Engineer: The target is a DUF6508 domain-containing protein from Pseudomonas akapageensis: MEKLPPLSDQALGYVLQFAPSAALLKQLGEDSPQWEEAMMVFQRVLYATRFMAPFDWMKAFSGSKRAEMEDASLLDTADIEQVRRLLIAHVRADRFCPGHLSSIIRDGYLDRALDRLRVLSVAP

The starting antibody Fv is: VH: QVQLQQSGAELARPGASVKLSCKATGYTFTSYSYQWVKQRPGQGMEWIGAISPFLGRTRYTQKFKGKATLTADKSSSTAFMQLRSLASEDSAVYYCARLTPAYDEAGFQYWGQGTTLTVSS VL: QAVVTQESALTTSPGETVTLTCRSSTGAIAAQSYLNWVQEKPDHLFTGLIGGITNRLPGVPARFSGSLIGDKAALTITGAQTEDEAIYFCALIPRSVQVFGGGTKLTVL

A model of the two together, with the target as the first chain:
């Protein structure tokens, strides 16, 4: 699998800063204008920092690999590139079926992925 | 070759239900999202909703919630749309379209030939 | 409700450059917008041309290009051909659902 273009520590810092949480979704409600704005800002940050990169996410997660796309337990041992590939896949899946990204946020998947990135990138 | 083959014309009475089909050939059915569009003479085109067999998810425009139900059958490589409580305004040509998997530029590359629905008393 | 507005009809000649436009009632069309251009030829033959404002879909001739011009999206046909006579729709997602424009009938004389 091809390596993703490098991502700076500053870019990752912005991604971690603006990522919405399951708690925020619960507080605001999925249909609120404030949630819509939070999601728009997050996605804009992902593109502006170049966290989003060329990657054939459907091929990478096809067949038996499809279940791994949503298996949060795999995040516990993932490296930065694996977490990044998973997040890119979920962001692009939202274009396929609007609402997908909010669903995985509601399930706590994004929170767990971001916690893993914090461990990998910065000592607590 | 990529093809979306839609079911044949339907004639229905008010209050009935109809189930339209869109059979995919020439590619892996579950790798794409299937979009449904309504076209009435003089009314342009309306997006009804989408189903992704890959994601196992559906989405509807508010106008069509309760009117349309989108399903997919992986074994027959077929997407379906059921329209319920038919009325004269449901008379239209209905298209299915496949969303092209692009990184950030998904588009409606391939379309079915359309299914004409006529609702008359 | 969002309204997507297109020219109702345009006329061009073979070899000419013609530009079709698409405007959203919700405001200027942004560079990251999910905007598509779709061609309808006679007998309800639909084909996608452009995705994501600028990206030509696989198999689409090079004479078709998408861009932003001011607050509008544009489809440009550079060197129009007689087979380009068709209706052209733009479609975009202003508020989490797809909205189609009314379509532009292009005549190539």
């Amino acid at each position: 699998m091809e390596k993703l273009p490098p991502l700076s520590d500053q870019a990752l810092g912005y991604v971690l800063q603006f990522a919405p949480s399951a708690a925020l979704l619960k507080q605001l409600g999925e249909d609120s204008p404030q949630w819509e704005e939070a999601m728009m800002v997050f996605q804009r940050v992902l593109y502006a920092t170049r966290f989003m990169a060329p990657f054939d996410w459907m091929k990478a997660f096809s067949g038996s690999k499809r279940a791994e796309m949503e298996d949060a337990s795999l995040l516990d041992t993932a490296d930065i590139e694996q977490v990044r590939r998973l997040l890119i896949a979920h962001v692009r899946a939202d274009r396929f079926c609007p609402g997908h990204l909010s669903s995985i946020i509601r399930d706590g998947y994004l929170d767990r992925a971001l916690d893993r990135l914090r461990v990998l990138s910065v000592a607590p | 070759q990529v093809q979306l083959q839609q079911s044949g014309a339907e004639l229905a009475r008010p209050g009935a239900s109809v189930k339209l089909s869109c059979k995919a050939t020439g590619y892996t059915f579950t790798s794409y999202s299937y979009q449904w569009v309504k076209q009435r003479p003089g009314q342009g085109m309306e997006w009804i909703g989408a189903i992704s067999p890959f994601l196992g998810r559906t989405r509807y425009t508010q106008k069509f919630k309760g009117k349309a139900t989108l399903t997919a059958d992986k074994s027959s490589s077929t997407a379906f749309m059921q329209l319920r409580s038919l009325a004269s305004e449901d008379s239209a040509v209905y298209y299915c379209a496949r969303l092209t998997p692009a990184y950030d530029e998904a588009g409606f590359q391939y379309w079915g030939q359309g299914t004409t629905l006529t609702v008359s008393s | 409700q969002a309204v997507v507005t297109q020219e109702s009809a345009l006329t061009t000649s073979p070899g000419e450059t013609v530009t079709l436009t698409c405007r959203s009632s919700t405001g200027a069309i942004a560079a990251q917008s999910y905007l598509n251009w779709v061609q309808e030829k006679p007998d309800h033959l639909f084909t996608g041309l452009i995705g994501g404002i600028t990206n030509r879909l696989p198999g689409v001739p090079a004479r078709f290009s998408g861009s932003l011009i001011g607050d509008k999206a544009a489809l440009t046909i550079t060197g129009a051909q007689t087979e380009d006579e068709a209706i052209y729709f733009c479609a975009l997602i202003p508020r989490s659902v797809q909205v189609f424009g009314g379509g532009t009938k292009l005549t190539v004389l």

Where does it sit?

Analyst: It covers a mostly helical surface around target Arg92 through His100, with VH making most of the contacts and also reaching target Tyr47 and the stretch from Pro54 to Arg66. Numbering is sequential along each chain. All structures and binding effects here are predicted by a model, and none is an experimental result.

Engineer: The starting design is our baseline. What about VH S33N, F54Y and R59N together?

Analyst: VH Ser33 lies against target Phe96 and hydrogen-bonds to its backbone. VH Phe54 nestles among target Trp57, Met58, Phe61 and Arg66, and VH Arg59 rests on target Pro98. The predicted effect is strongly negative. No reliable pose emerges, and with three contacts altered, I can't single out a cause.

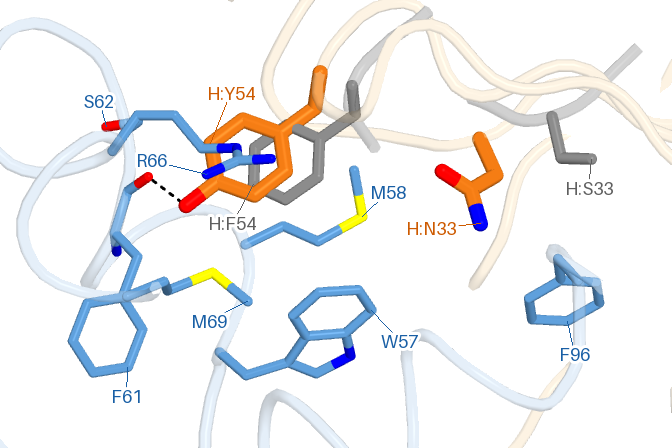
VH F54Y and S33N near target Trp57, Arg66 and Phe96, with old side chains gray, new ones orange and target residues blue. In every panel, a dashed line is a polar contact in that particular model; only those that persist from model to model count as bonds in the text.

Engineer: And VH R59L alone, at that contact with target Pro98?

Analyst: It is a much poorer predicted binder, with no dependable pose. Leucine keeps a hydrophobic surface but gives up arginine's reach, charge and hydrogen bonding, so some of those probably matter here.

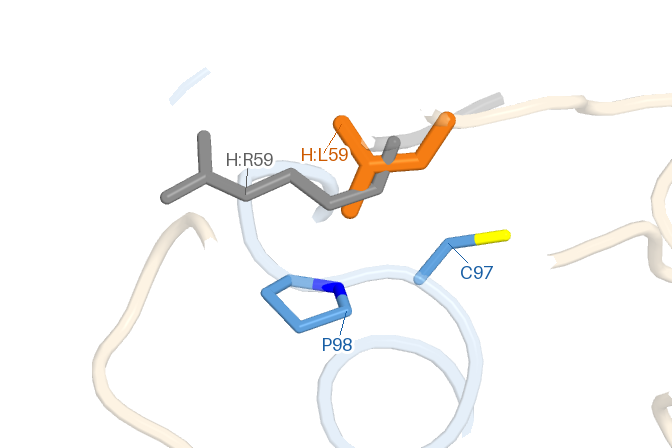
VH R59L beside target Cys97 and Pro98.

Engineer: How about VH S33K and F54L with VL S96V?

Analyst: The VH pair meet target Phe96 and the Trp57 patch, while VL Ser96 only grazes target Pro98. Here the predicted effect is sharply negative, and the placement is uncertain. Lysine may crowd the serine's space, or leucine may cover the patch less well than a ring.

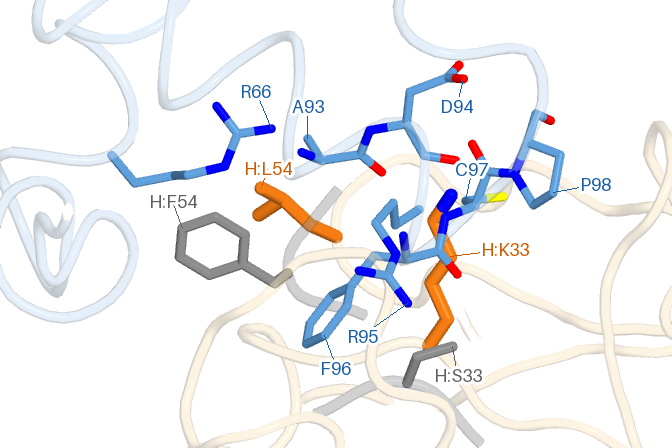
VH F54L and S33K near target Arg66 and Phe96, with the variant laid onto the baseline pose.

Engineer: VH Ser31 just brushes target Met58 and Phe96. What does S31G do?

Analyst: The predicted effect is neutral, and the baseline stays. Glycine brushes the same residues, suggesting that the serine hydroxyl contributes little.

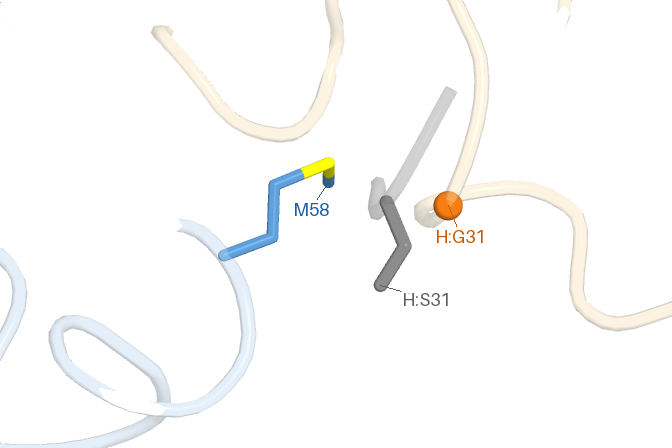
VH S31G beside target Met58.

Engineer: What of VH T58V and D104G with VL Y34E?

Analyst: VH Thr58 hardly reaches target Cys97. VH Asp104 hydrogen-bonds to target Tyr47, forms a salt bridge with target Arg92 and meets target Arg95 through its backbone. VL Tyr34 leans on that same Arg95. This variant is a poorer predicted binder. VL Glu34 gains a salt bridge with target Arg95, but VH Gly104 loses nearly all of the aspartate's contacts, and VH Tyr103 slips off target Phe55. Those losses may outweigh the new charge pair.

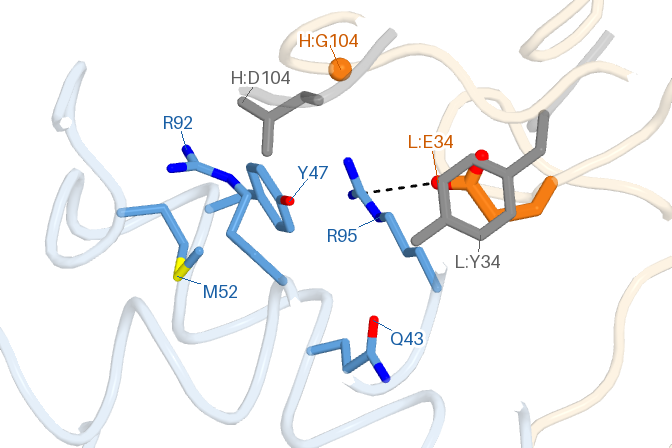
VL Y34E and VH D104G near target Tyr47, Arg92 and Arg95.

Engineer: Suppose we combine VH F54M, L55Y and R59K.

Analyst: These CDR-H2 residues touch the target's Trp57 patch, Ala93 and Pro98, respectively. The predicted effect is heavily negative. The pose is too uncertain to read, so even though lysine keeps arginine's charge, I can't say whether it is an adequate replacement.

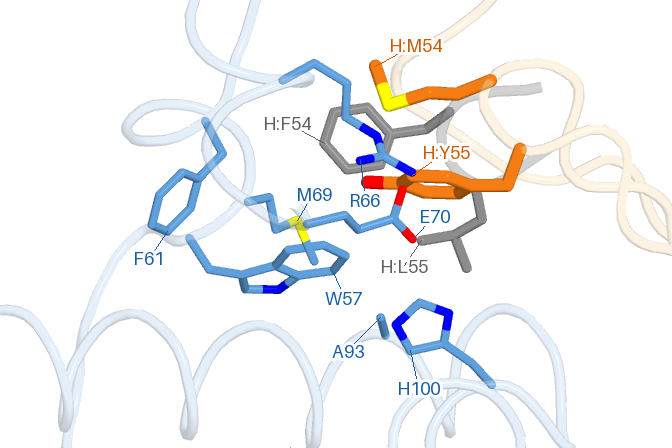
VH L55Y and F54M near target Trp57, Phe61 and Ala93, with the variant laid onto the baseline pose.

Engineer: What happens with VH S33P and D104S plus VL Y34F?

Analyst: The old residues hold target Phe96, Tyr47, Arg92 and Arg95 between them. The result is a far poorer predicted binder with no settled pose. Proline has no hydroxyl for the target's backbone, and serine cannot form aspartate's salt bridge, so either could be responsible.

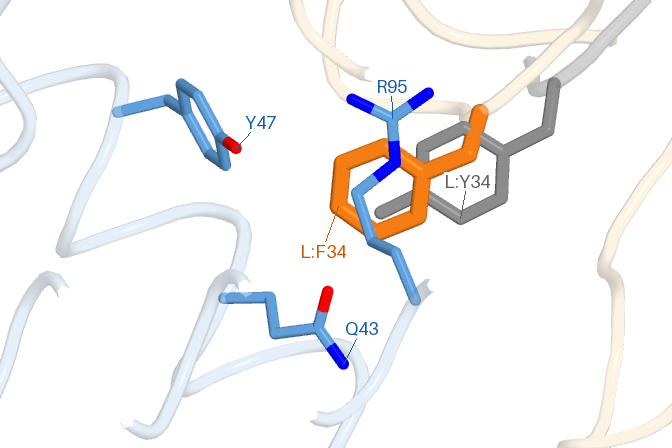
VL Y34F near target Gln43, Tyr47 and Arg95.

Engineer: And VH F54V, R57N and E105V?

Analyst: Besides VH Phe54 on its patch, this involves VH Arg57, which lies along target His100 and hydrogen-bonds to it, and VH Glu105, which skims target Arg95. The predicted effect is strongly negative, without a trustworthy pose. Valine and asparagine may be too short to keep the two CDR-H2 contacts.

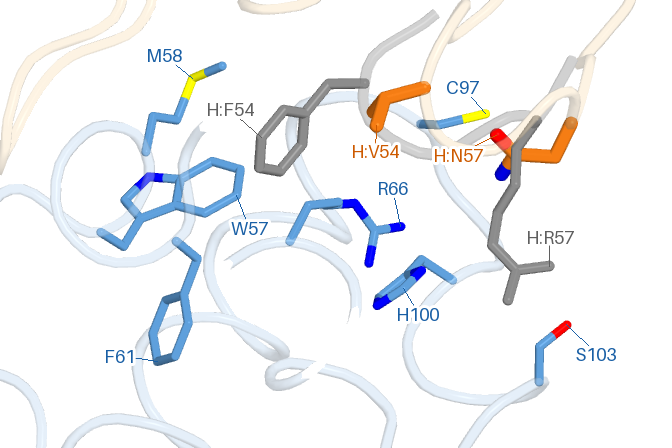
VH R57N and F54V near target His100 and Trp57, with the variant laid onto the baseline pose.

Engineer: What about VH S33Y, R59Y and Y103M?

Analyst: The first two meet target Phe96 and Pro98. VH Tyr103 lies across target Pro54, Phe55, Asp56 and Arg92, bonding to that arginine through its backbone. The predicted effect is negative, and the pose is again unclear. Positions 33 and 59 both feature in earlier losses, so this says little about VH 103 itself.

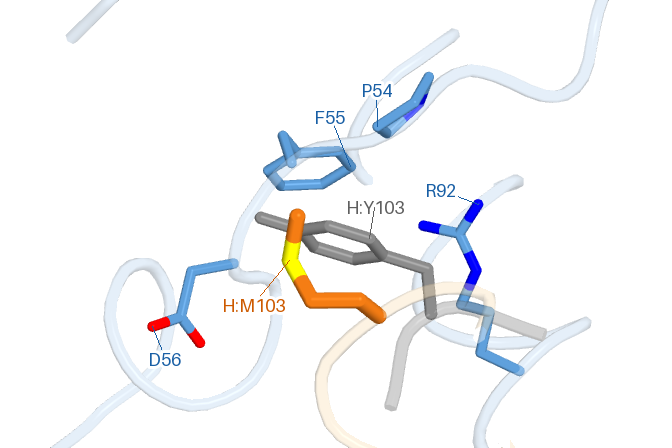
VH Y103M near target Pro54, Phe55, Asp56 and Arg92.

Engineer: VL Ala31, in CDR-L1, has no consistent contact with the target. How does A31E fare?

Analyst: It is a better predicted binder and becomes the baseline. The glutamate rests against target Tyr47 and forms a salt bridge with target Arg50, while VL Ser96 gains a hydrogen bond to target Glu36. A longer, acidic side chain apparently reaches a positive charge that alanine leaves unused.

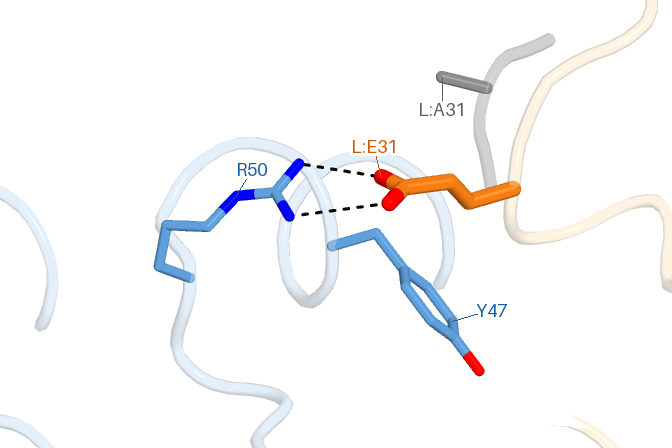
VL A31E near target Tyr47 and Arg50, with the previous binder laid onto the new pose.

Engineer: On that baseline, what do VH S31W and L99I with VL R95S give?

Analyst: VH Ser31 is at the fringe near target Met58, VH Leu99 touches target Phe96, and VL Arg95 has a salt bridge with target Glu36. The predicted effect is about neutral, so none is kept. VH Trp31 adds contact with target Met58, Lys59 and Ser62, and VH Ile99 stays on target Phe96. VL Ser95 still touches target Glu36 but without the salt bridge, and VH Arg59 pairs with target Glu30. Gains and losses may cancel.

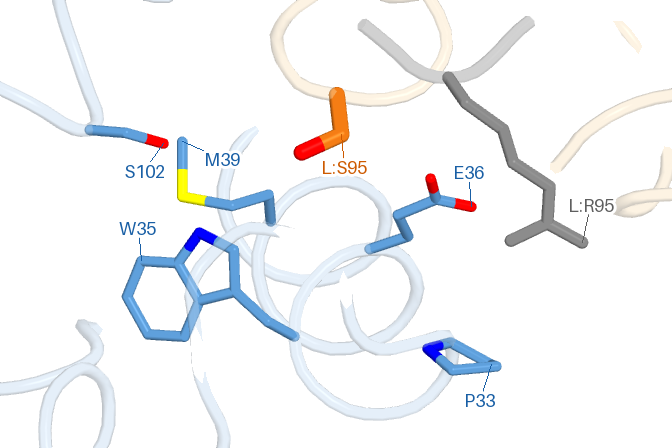
VL R95S near target Trp35, Glu36 and Met39.

Engineer: How about VH Y103N and E105D with VL P94L?

Analyst: In this baseline, VH Tyr103 touches target Phe55 and Asp56, with backbone hydrogen bonds to target Phe55 and Arg92. VH Glu105 forms a salt bridge with target Arg95, and VL Pro94 grazes target Met40. The predicted effect is positive, and all three carry forward. VH Asn103 keeps the packing and the bond to target Arg92, so the ring seems dispensable. VH Asp105 loses the salt bridge, VL Leu94 makes no lasting contact, and VH Asp104 regains its salt bridge with target Arg92. With several hydrogen bonds also lost, the contacts don't clearly explain the gain.

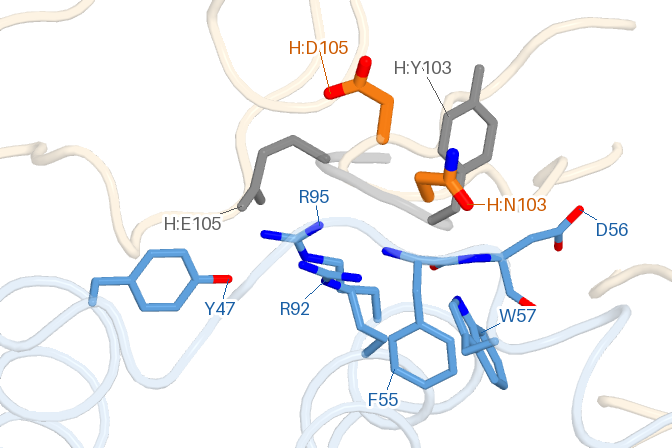
VH Y103N and E105D near target Phe55, Asp56, Arg92 and Arg95.

Engineer: What of VH S33H and R59K with VL S96N?

Analyst: VH Ser33 still bonds to the backbone of target Phe96. VH Arg59 now bonds to the backbone of target Pro98, a residue VL Ser96 also touches. This is a much poorer predicted binder. VH Lys59 pairs with target Glu30, and VL Asn96 hydrogen-bonds to target Glu30 and Ser102, but both bonds to the target's backbone vanish. The new polar contacts seem not to replace them.

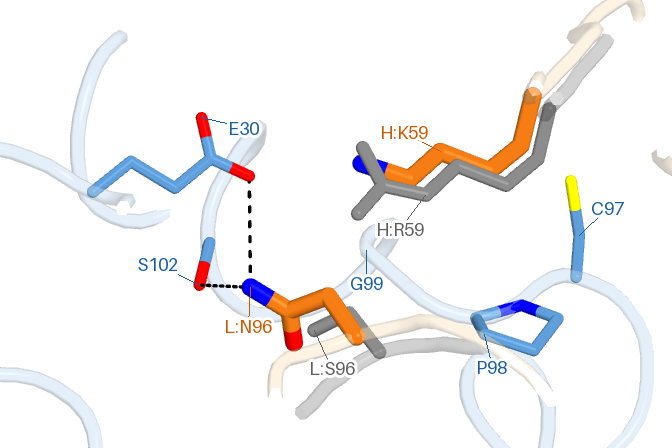
VH R59K and VL S96N near target Glu30, Pro98 and Ser102.

Engineer: And VH S33N and L99V with VL Y34D?

Analyst: The two VH residues meet target Phe96, and VL Tyr34 meets target Arg95. The predicted effect is strongly negative. All three replacements keep touching those partners, but VH Asn33 lacks the serine's hydrogen bond, and VL Glu31 comes off target Tyr47. The missing bond is a plausible cause, though it isn't isolated.

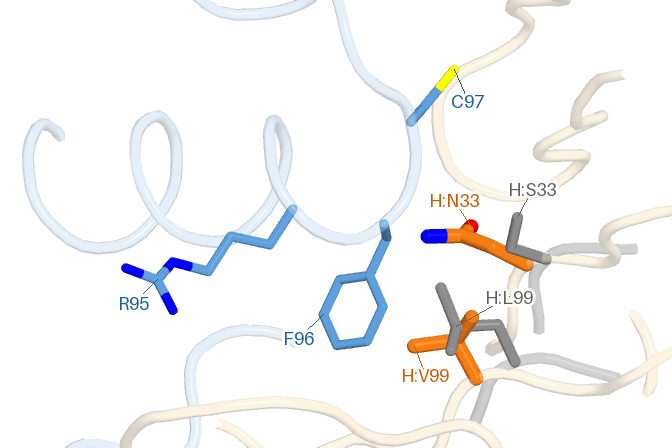
VH S33N and L99V near target Arg95, Phe96 and Cys97.

Engineer: What about VH L99K with VL Y34A and R95N?

Analyst: VH Leu99 sits against target Phe96, VL Tyr34 against target Arg95, and VL Arg95 pairs with target Glu36. The variant is a better predicted binder and takes over as the baseline. VH Lys99 keeps the Phe96 contact and adds a hydrogen bond to the backbone of target Arg95, which VL Ala34 still touches. VL Asn95 trades its salt bridge for hydrogen bonds to target Glu36 and the backbones of target Glu30 and Ser32. VH Asp104 loses its salt bridge too. The added backbone bonds may account for the gain, but no substitution can claim it alone.

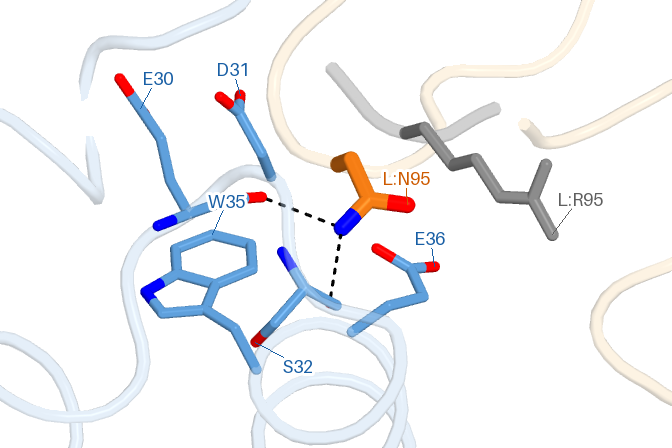
VL R95N near target Glu30, Ser32 and Glu36.

Engineer: Which design comes out best overall?

Analyst: That one, with VH L99K, Y103N and E105D and VL A31E, Y34A, P94L and R95N. It is a far better predicted binder than the start, and its modelled interface is confident.

Its sequence is: VH: QVQLQQSGAELARPGASVKLSCKATGYTFTSYSYQWVKQRPGQGMEWIGAISPFLGRTRYTQKFKGKATLTADKSSSTAFMQLRSLASEDSAVYYCARKTPANDDAGFQYWGQGTTLTVSS VL: QAVVTQESALTTSPGETVTLTCRSSTGAIAEQSALNWVQEKPDHLFTGLIGGITNRLPGVPARFSGSLIGDKAALTITGAQTEDEAIYFCALILNSVQVFGGGTKLTVL

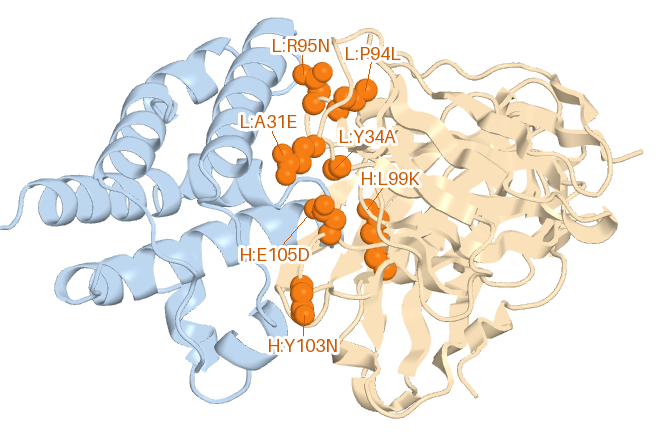
The final complex, with the target pale blue, the binder pale orange and side chains that differ from the start as orange spheres.

Engineer: So what does this target want from a binder?

Analyst: The predictions favor polar groups that reach the target's backbone around Arg95 and Phe96. VH Ser33 does so with a small hydroxyl, and VH Lys99 with a long chain that also packs against the ring. In CDR-H2, they favor Phe54 on the target's Trp57 patch, Leu55 against target Ala93, Arg57 at target His100, and Arg59, which ends up paired with target Glu30.

Acidic side chains suit the target's arginines. VL Glu31 at target Arg50 is the only gain traced to one substitution, and in the final pose VH Asp105 pairs with target Arg95 and bonds to target Tyr47. A small amide at VL 95 fits the target's Glu30 to Ser32 loop, while VH 31 is tolerant, and neither VH 103 nor VL 34 appears to need a ring.

The predictions argue against replacing VH Ser33, Phe54, Arg59 or Asp104, since every variant that does so falls behind, although only VH R59L shows this on its own. Nor do they favor adding a salt bridge at the expense of an existing hydrogen-bond network.